# Nanobody recognition of holo-[acyl-carrier-protein] synthase

A protein surface that mixes charged and nonpolar groups poses a chemical problem: covering the nonpolar parts also strips water from their polar neighbours. This site on holo-[acyl-carrier-protein] synthase from Desulfurobacteriaceae is such a surface, built mostly from helices and loops. The binder is a nanobody of 120 residues, with three binding loops (CDR1, CDR2 and CDR3) on a supporting framework. Every structure and effect described here is predicted, and none is measured.

Target sequence: MLLSCGVDIVSIKRVEKLLERYGDRFIKKVFPEGIEYCYQKRKGELAGCIAARFALKEAIIKALSGIEKKVTLSEIVIIGGGKNLEVKLKNHKEIQLIYSISHEKDYAVAMVNVIKLK

Starting binder sequence: EVQLVESGGGLVKPGGSLRLSCAASGFSISRYVMAWFRQAPGKEREFVSAIFYNGTTRYADSVKGRFTISRDNAKNSLYLQMNSLRAEDTAVYYCAAFSIYVDAGRKTYWGQGTLVTVSS

This is the structural model for those sequences.
Amino acid sequence: MLLSCGVDIVSIKRVEKLLERYGDRFIKKVFPEGIEYCYQKRKGELAGCIAARFALKEAIIKALSGIEKKVTLSEIVIIGGGKNLEVKLKNHKEIQLIYSISHEKDYAVAMVNVIKLK
Amino acid sequence: EVQLVESGGGLVKPGGSLRLSCAASGFSISRYVMAWFRQAPGKEREFVSAIFYNGTTRYADSVKGRFTISRDNAKNSLYLQMNSLRAEDTAVYYCAAFSIYVDAGRKTYWGQGTLVTVSS
């Protein structure tokens, strides 16, 4: 059963500025699980890769707020990338998320549907 | 032409130390996130450490406390001090430069690697 949805759009230039100013402190705050997939891509799109994952976390927060569940950025764990992208919630195991992310030169976008398991 | 050239690899006994260097030419490392990766035979390349423009650093859990990344922008060079080496640290170590700017050509540069062997 579809319970909620969320969408978020993130400016890649804003992420570039955050990385420039805060460096790893930004990564530790938003992605304590790490951003290993973004380093492993052969093309130099580090800020775009991070922006898409940031948009995904923000979209999840919006979608869960729609069913009055609060989560923090650190409670959302993003593993892998591309076709193997996986999201795990540290809490709320009864919830399934269906999601997609994309980015182009200037923006990243994420869409999330919240589905309750049985 | 852009190049990253690693050096300082070699054979060392467990518990020993090595210092890796990476000399960059054809670009300035000052506007890049600089990183070390490593690849053991038959395994996927794995993240070791990164140093950001503002000097903050990141380490893989497996090397935290034993390895220290540093950079010298004036010498256009990246370093990895590796202490308390273990057999599992045996790998080819790669220097990498990641652009954080979409408009800066969007290129990642990789070196050719330097072999580190930790063996009794």

Numbering is sequential along each chain and follows no antibody convention. Each variant is made from, and compared with, the template, meaning the best design so far.

## 1. F52S

Binder Phe52, in CDR2, rests against target Gly23 and Asp24. The binder with F52S is predicted to underperform the template by a wide margin, so Phe52 stays. No reliable bound arrangement emerges, but serine is presumably too small to replace the ring's packing surface.

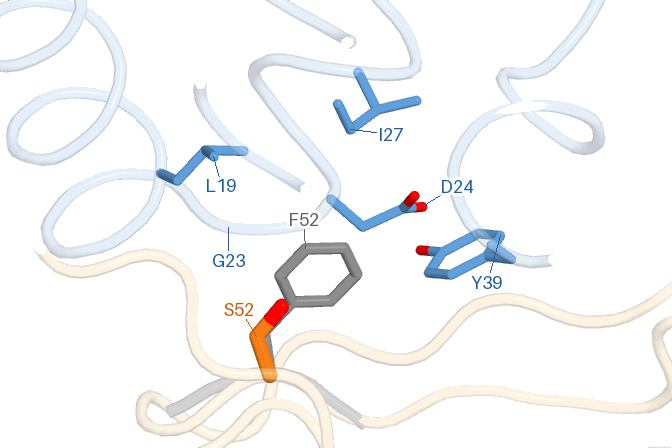
F52S laid onto the template's pose near target Gly23, Asp24 and Ile27, with the old side chain gray, the new one orange and target residues blue. In every panel, a dashed line is a polar contact in that particular model; the text counts only contacts that most of the models share.

## 2. V102R and T108S

In CDR3, binder Val102 contacts target Ile12, Glu16 and Lys105 and hydrogen-bonds through its backbone to Glu16. Binder Thr108 bonds to the backbone of target Gly44. The predicted consequence of V102R with T108S is strengthened binding, and both enter the template.

Arg102 keeps the backbone bond and the Ile12 and Lys105 contacts, adding a salt bridge to target Glu45 and hydrogen bonds to target His103 and the Glu104 backbone. Ser108 has no steady partner here. The new contacts may explain the gain, but neither replacement is tested alone.

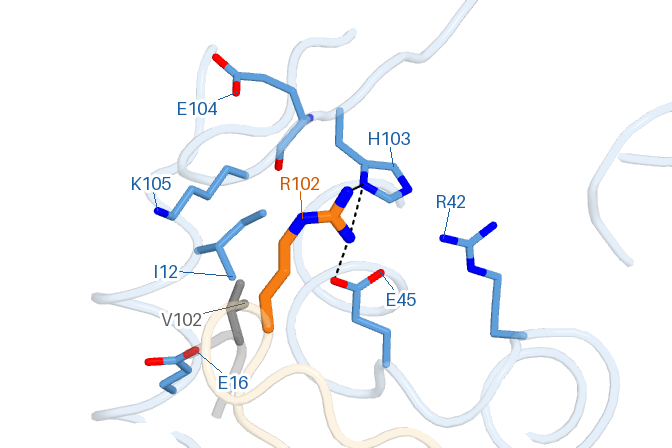
V102R among target Ile12, Glu16, Glu45, His103, Glu104 and Lys105.

## 3. R102P

R102P replaces the binder arginine that links target Glu16, Glu45 and His103. Taken alone, this variant is predicted to bind far less tightly than the template and is set aside. Proline only grazes target Glu16, Glu45 and Lys105. It lacks an amide hydrogen to donate to Glu16, which probably compounds the lost side-chain contacts.

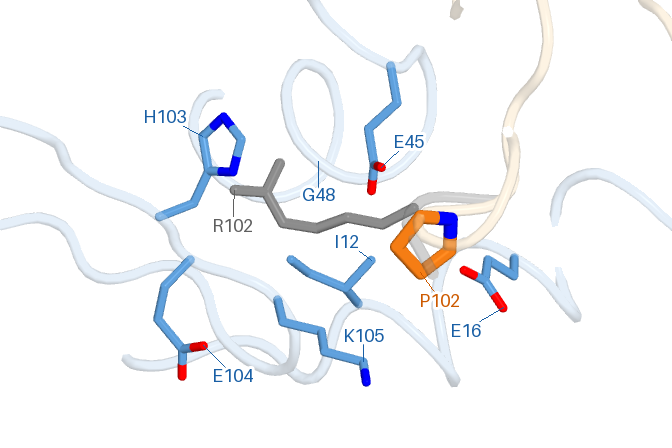
R102P with target Ile12, Glu16, Glu45 and Lys105.

## 4. F52M

F52M exchanges the binder ring lying on target Gly23 and Asp24 for a flexible, nonpolar chain. It seems to diminish predicted affinity sharply, and Phe52 is retained. The variant cannot be placed on the target with confidence. Since methionine and serine both fare poorly, the position may need a flat, rigid surface as well as hydrophobicity.

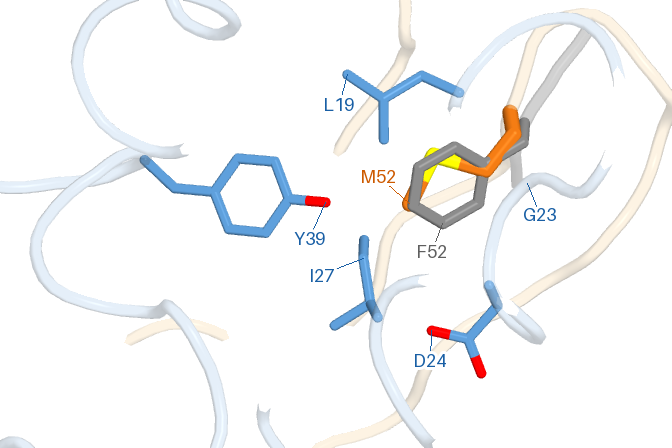
F52M beside target Gly23, Asp24 and Ile27.

## 5. R102I

Binder Arg102 pairs with target Glu45 and lies against Ile12, Glu104 and Lys105. Carrying R102I, the binder is expected to attach more firmly, and this variant becomes the template.

Isoleucine gives up the polar side-chain interactions but keeps the backbone bond to target Glu16 and the packing against Ile12, Glu45 and Lys105. Elsewhere, the backbone of binder Arg45 bonds to target Gln40, and binder Phe98 gains contact with target Gly44 and Leu46. The salt bridge appears dispensable, perhaps because a branched hydrocarbon covers this patch at a lower cost in desolvation.

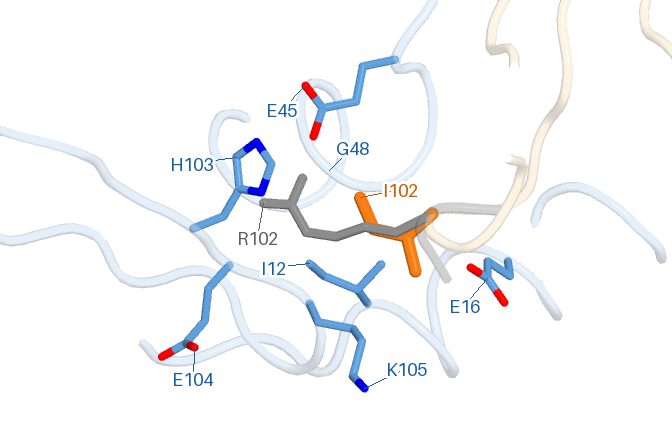
R102I among target Ile12, Glu16, Glu45 and Lys105.

## 6. Y53L

Binder Tyr53, in CDR2, leans on target Glu20 and hydrogen-bonds to its backbone. The binder with Y53L is predicted to outbind the template, and the replacement is carried forward. Leucine hardly reaches Glu20, but binder Phe52 and Arg58 both gain contact with target Ile27. The benefit may therefore be indirect, with a smaller residue letting its neighbours settle closer.

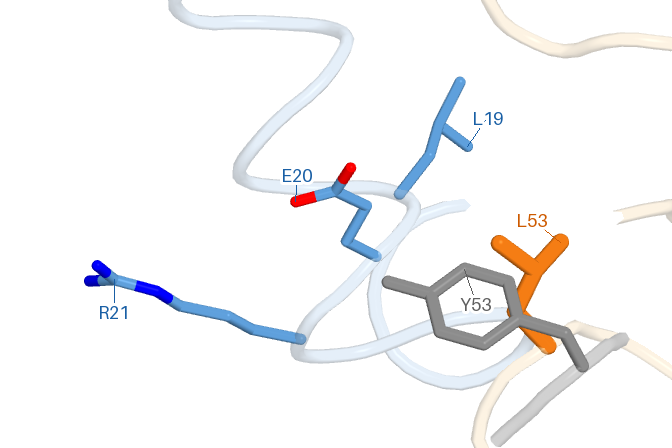
Y53L beside target Leu19, Glu20 and Arg21.

## 7. T56R

Binder Thr56, in CDR2, touches target Asp24 and hydrogen-bonds to its backbone. The computed consequence of T56R is greatly weakened binding, so the template stands. Arginine loses that bond and lies against target Arg25, where like charges probably repel. CDR3 contacts also shift, and gains by binder Ile100 at target Leu46 and Ala47 do not compensate.

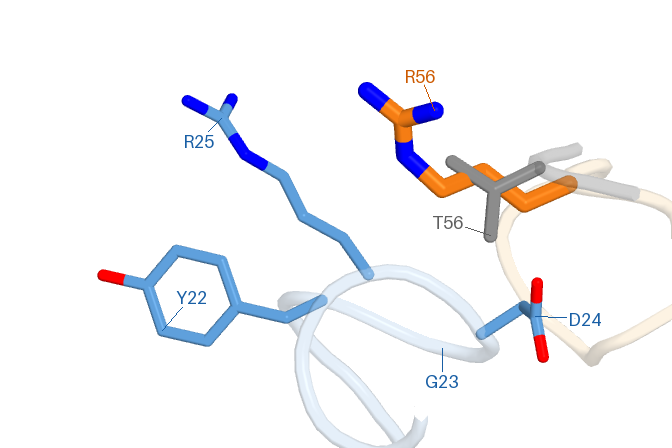
T56R near target Asp24 and Arg25.

## 8. Y101N

Binder Tyr101, in CDR3, lies across target Glu16 and Glu20 and hydrogen-bonds to the latter. On its own, Y101N is predicted to make binding much less tight, and Tyr101 stays. Asparagine merely brushes Glu16, while binder Arg45 and Arg58 lose contacts elsewhere. The amide can donate hydrogen bonds but is probably too short to stand in for the ring.

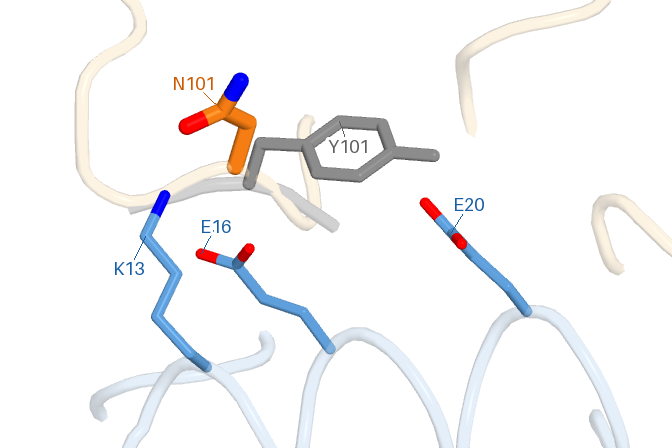
Y101N with target Lys13, Glu16 and Glu20.

## 9. S99L

Binder Ser99, in CDR3, makes only glancing contact with target Gly44 and Leu46. S99L seems to diminish modelled affinity severely and is dropped. Leucine finds no substantial packing, and binder Ile100 loses its contact with target Glu20. The added bulk may disturb the shape of the loop.

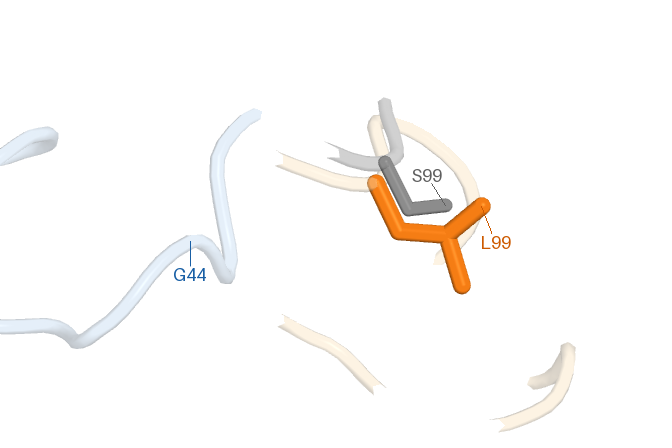
S99L next to target Gly44.

## 10. Y101F

Y101F removes only the hydroxyl from binder Tyr101, which touches target Glu16 and bonds to Glu20. With this replacement the binder is expected to attach less firmly, and tyrosine is kept. Phenylalanine still covers Glu16 but no longer engages Glu20, and binder Ser108 loses a bond it makes in the template to the target Lys43 backbone. The penalty is milder than with asparagine, suggesting that ring and hydroxyl both contribute.

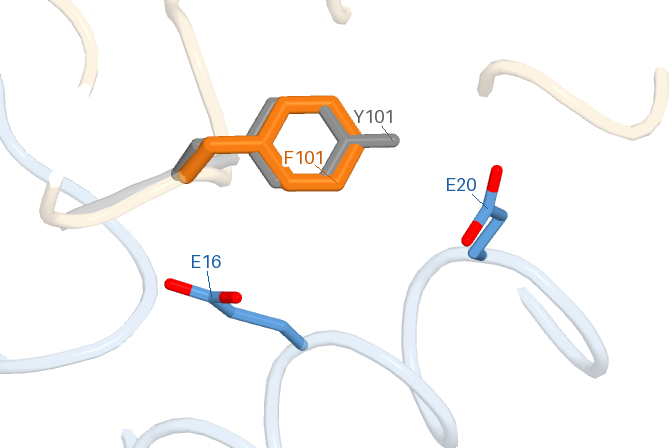
Y101F beside target Glu16 and Glu20.

## 11. T56K

T56K puts lysine where binder Thr56 bonds to the backbone of target Asp24. This binder is predicted to fall far short of the template and is not retained. The bond disappears, the new positive charge sits near target Arg25, and binder Arg58 loses its hold on target Ile27 and Pro32. As with arginine, repulsion may add to the cost of the missing bond.

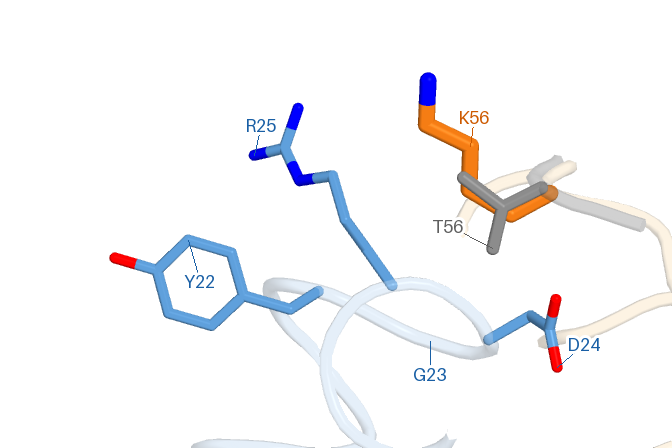
T56K near target Asp24 and Arg25.

## 12. T56L

T56L replaces the same binder threonine, the partner of target Asp24, with an uncharged residue. The predicted consequence is much weaker binding, and Thr56 remains. Leucine rests on target Arg25 without the backbone bond, and binder Arg58 again loses target Ile27 and Pro32. Repulsion cannot explain this result, so the likelier common cause is the loss of a compact hydrogen-bonding residue.

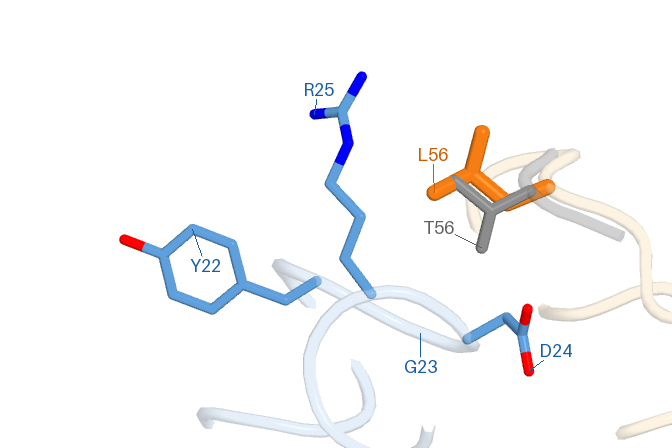
T56L with target Gly23, Asp24 and Arg25.

## 13. R58L

Binder Arg58, in CDR2, forms a salt bridge with target Asp24, touches Ile27 and bonds to the Pro32 backbone. Taken alone, the R58L variant may well bind less tightly than the template, by prediction, and is set aside. Leucine contacts target Lys28 instead. Binder Thr56 gains a bond to target Asp24, while binder Asn54 loses one to target Tyr22. Arginine's reach and charge probably suit this position better.

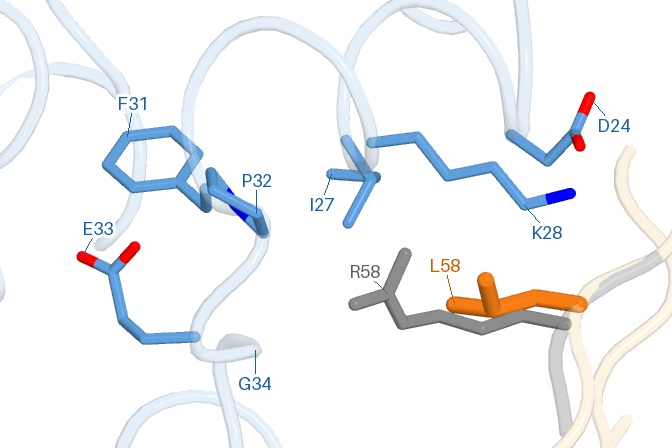
R58L among target Asp24, Ile27, Lys28 and Pro32.

## 14. N54S and S99G

Binder Asn54, in CDR2, hydrogen-bonds to the backbone of target Arg21 and Tyr22, while binder Ser99 skims target Gly44 and Leu46. Together, N54S and S99G seem to diminish computed affinity greatly, and neither is kept.

Ser54 loses the backbone bonds, and Gly99 has no stable contact. Other contacts rearrange, including a new salt bridge from binder Arg106 to target Glu16. Either the shorter side chain at 54 or added flexibility at 99 could be responsible.

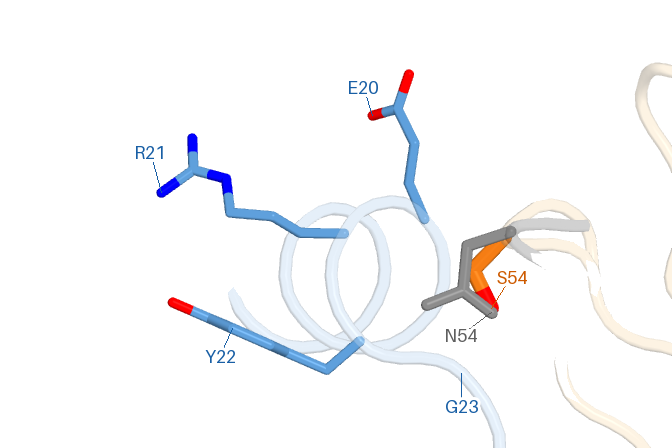
N54S beside target Glu20, Arg21, Tyr22 and Gly23.

## 15. V33A

Binder Val33, in CDR1, only lightly touches target Tyr39 and Leu46. Carrying V33A, the binder is expected to attach less firmly, so valine stays. Alanine retains a faint contact with Leu46. Such marginal contacts do not readily explain the loss.

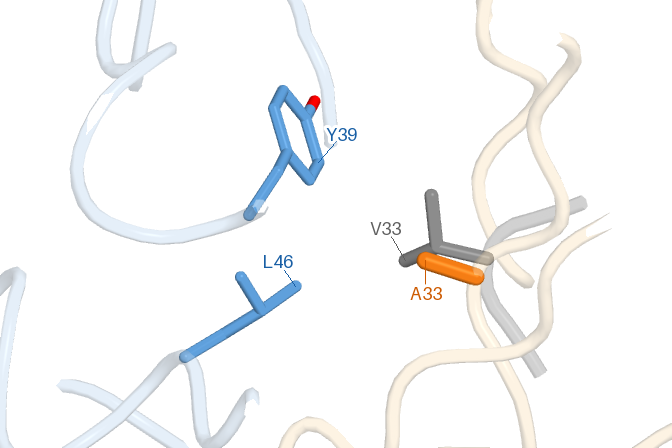
V33A near target Tyr39 and Leu46.

## 16. I102P

Binder Ile102 sits against target Ile12 and Lys105, its backbone bonded to Glu16. The binder with I102P is predicted to underperform the template, which is unchanged. Proline loses both the packing and the bond, and CDR3 trades several other contacts. Its poor showing against both arginine and isoleucine supports a role for the backbone amide hydrogen.

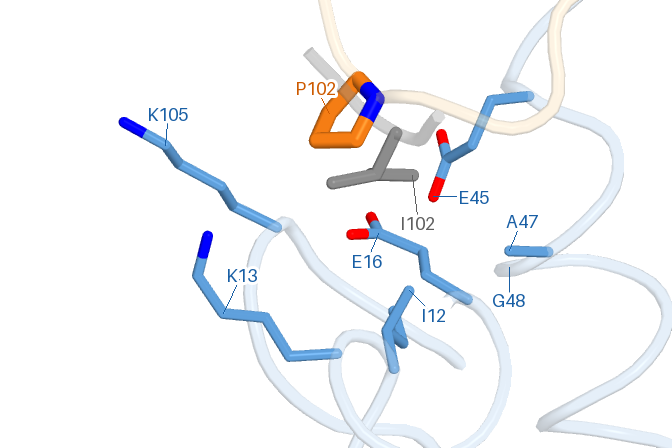
I102P with target Ile12, Glu16, Glu45 and Lys105.

## 17. I100R

Binder Ile100, in CDR3, nestles against target Leu19 and Glu20. The modelled consequence of I100R is severely weakened binding, and isoleucine is retained. No dependable complex emerges, so the new contacts are unknown. Despite the nearby glutamates, a long, charged side chain may be a poor fit against Leu19.

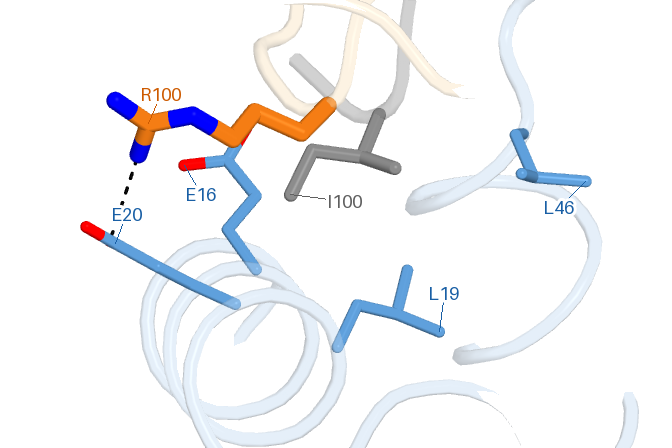
I100R among target Glu16, Leu19, Glu20 and Leu46.

## 18. S108R

Binder Ser108 hydrogen-bonds to the backbone of target Lys43. Taken alone, the S108R variant is predicted to bind about as tightly as the template, which keeps serine. Arginine lies along Lys43 and bonds to the backbone of target Cys38, Tyr39, Arg42 and Gly44. Other CDR3 contacts shift, with binder Ile102 leaving target Ile12. Lost packing and the cost of desolvation may cancel the added bonds.

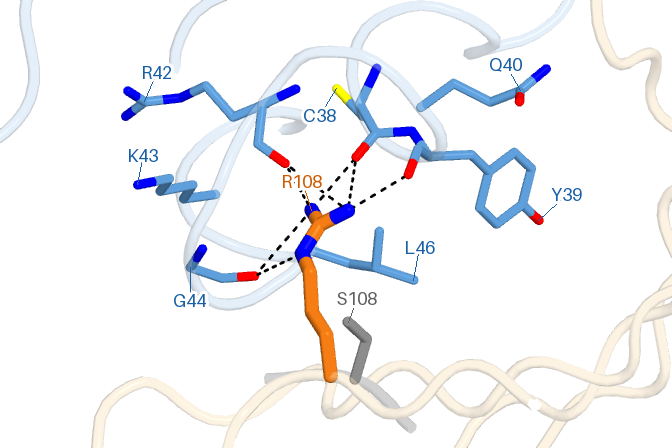
S108R with target Cys38, Tyr39, Arg42, Lys43 and Gly44.

## 19. T57K and Y101H

Binder Thr57, in CDR2, scarcely meets target Asp24, whereas binder Tyr101 engages target Glu16 and Glu20. T57K with Y101H seems to leave predicted affinity intact, and the template is kept. Lys57 remains peripheral, while His101 both packs against and hydrogen-bonds to Glu16. Histidine may preserve tyrosine's combination of ring and donor, though the two replacements could also offset each other.

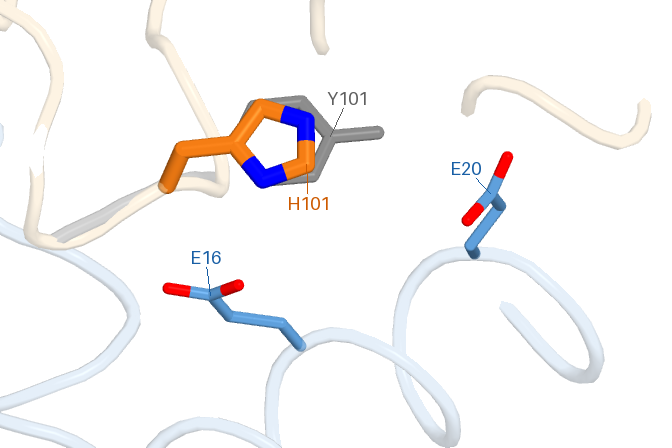
Y101H beside target Glu16 and Glu20.

## What the target wants from a binder

The best design is variant 6, which differs from the start by Y53L, V102I and T108S. It is predicted to bind far better than the starting binder, and its interface is modelled with confidence.

Final binder sequence: EVQLVESGGGLVKPGGSLRLSCAASGFSISRYVMAWFRQAPGKEREFVSAIFLNGTTRYADSVKGRFTISRDNAKNSLYLQMNSLRAEDTAVYYCAAFSIYIDAGRKSYWGQGTLVTVSS

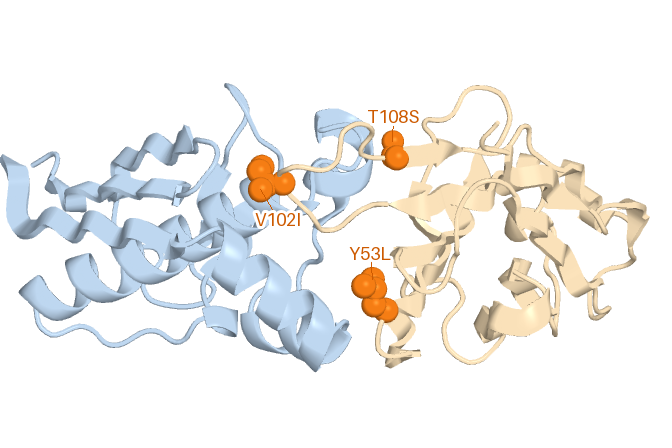
The whole final complex, with the target pale blue, the binder pale orange and the side chains that differ from the start as orange spheres.

In the binder's CDR2, the predictions favor an aromatic Phe52 over target Gly23, Asp24 and Ile27, a compact Thr56 bonded to the target backbone, and Arg58 paired with target Asp24. Leucine is preferred to tyrosine at 53. Binder Asn54 also bonds to the target backbone, although its contribution is not isolated.

In CDR3, they favor a nonpolar Ile100 against target Leu19 and, at 101, a ring that can hydrogen-bond to a target glutamate. Position 102 does best with isoleucine, which covers target Ile12 and Lys105 while its backbone bonds to Glu16. Position 108 accepts serine or arginine. Binder Phe37, Phe47 and Phe98 gather around target Tyr39, and binder Asp103 pairs with target Lys13, but no variant tests these positions.

The predictions disfavor losing the ring at binder position 52 or 101, long or positive side chains at 56, leucine at 58 or 99, arginine at 100, proline at 102 and alanine at 33. Overall, they favor close packing and well-placed backbone hydrogen bonds over simply adding polar contacts.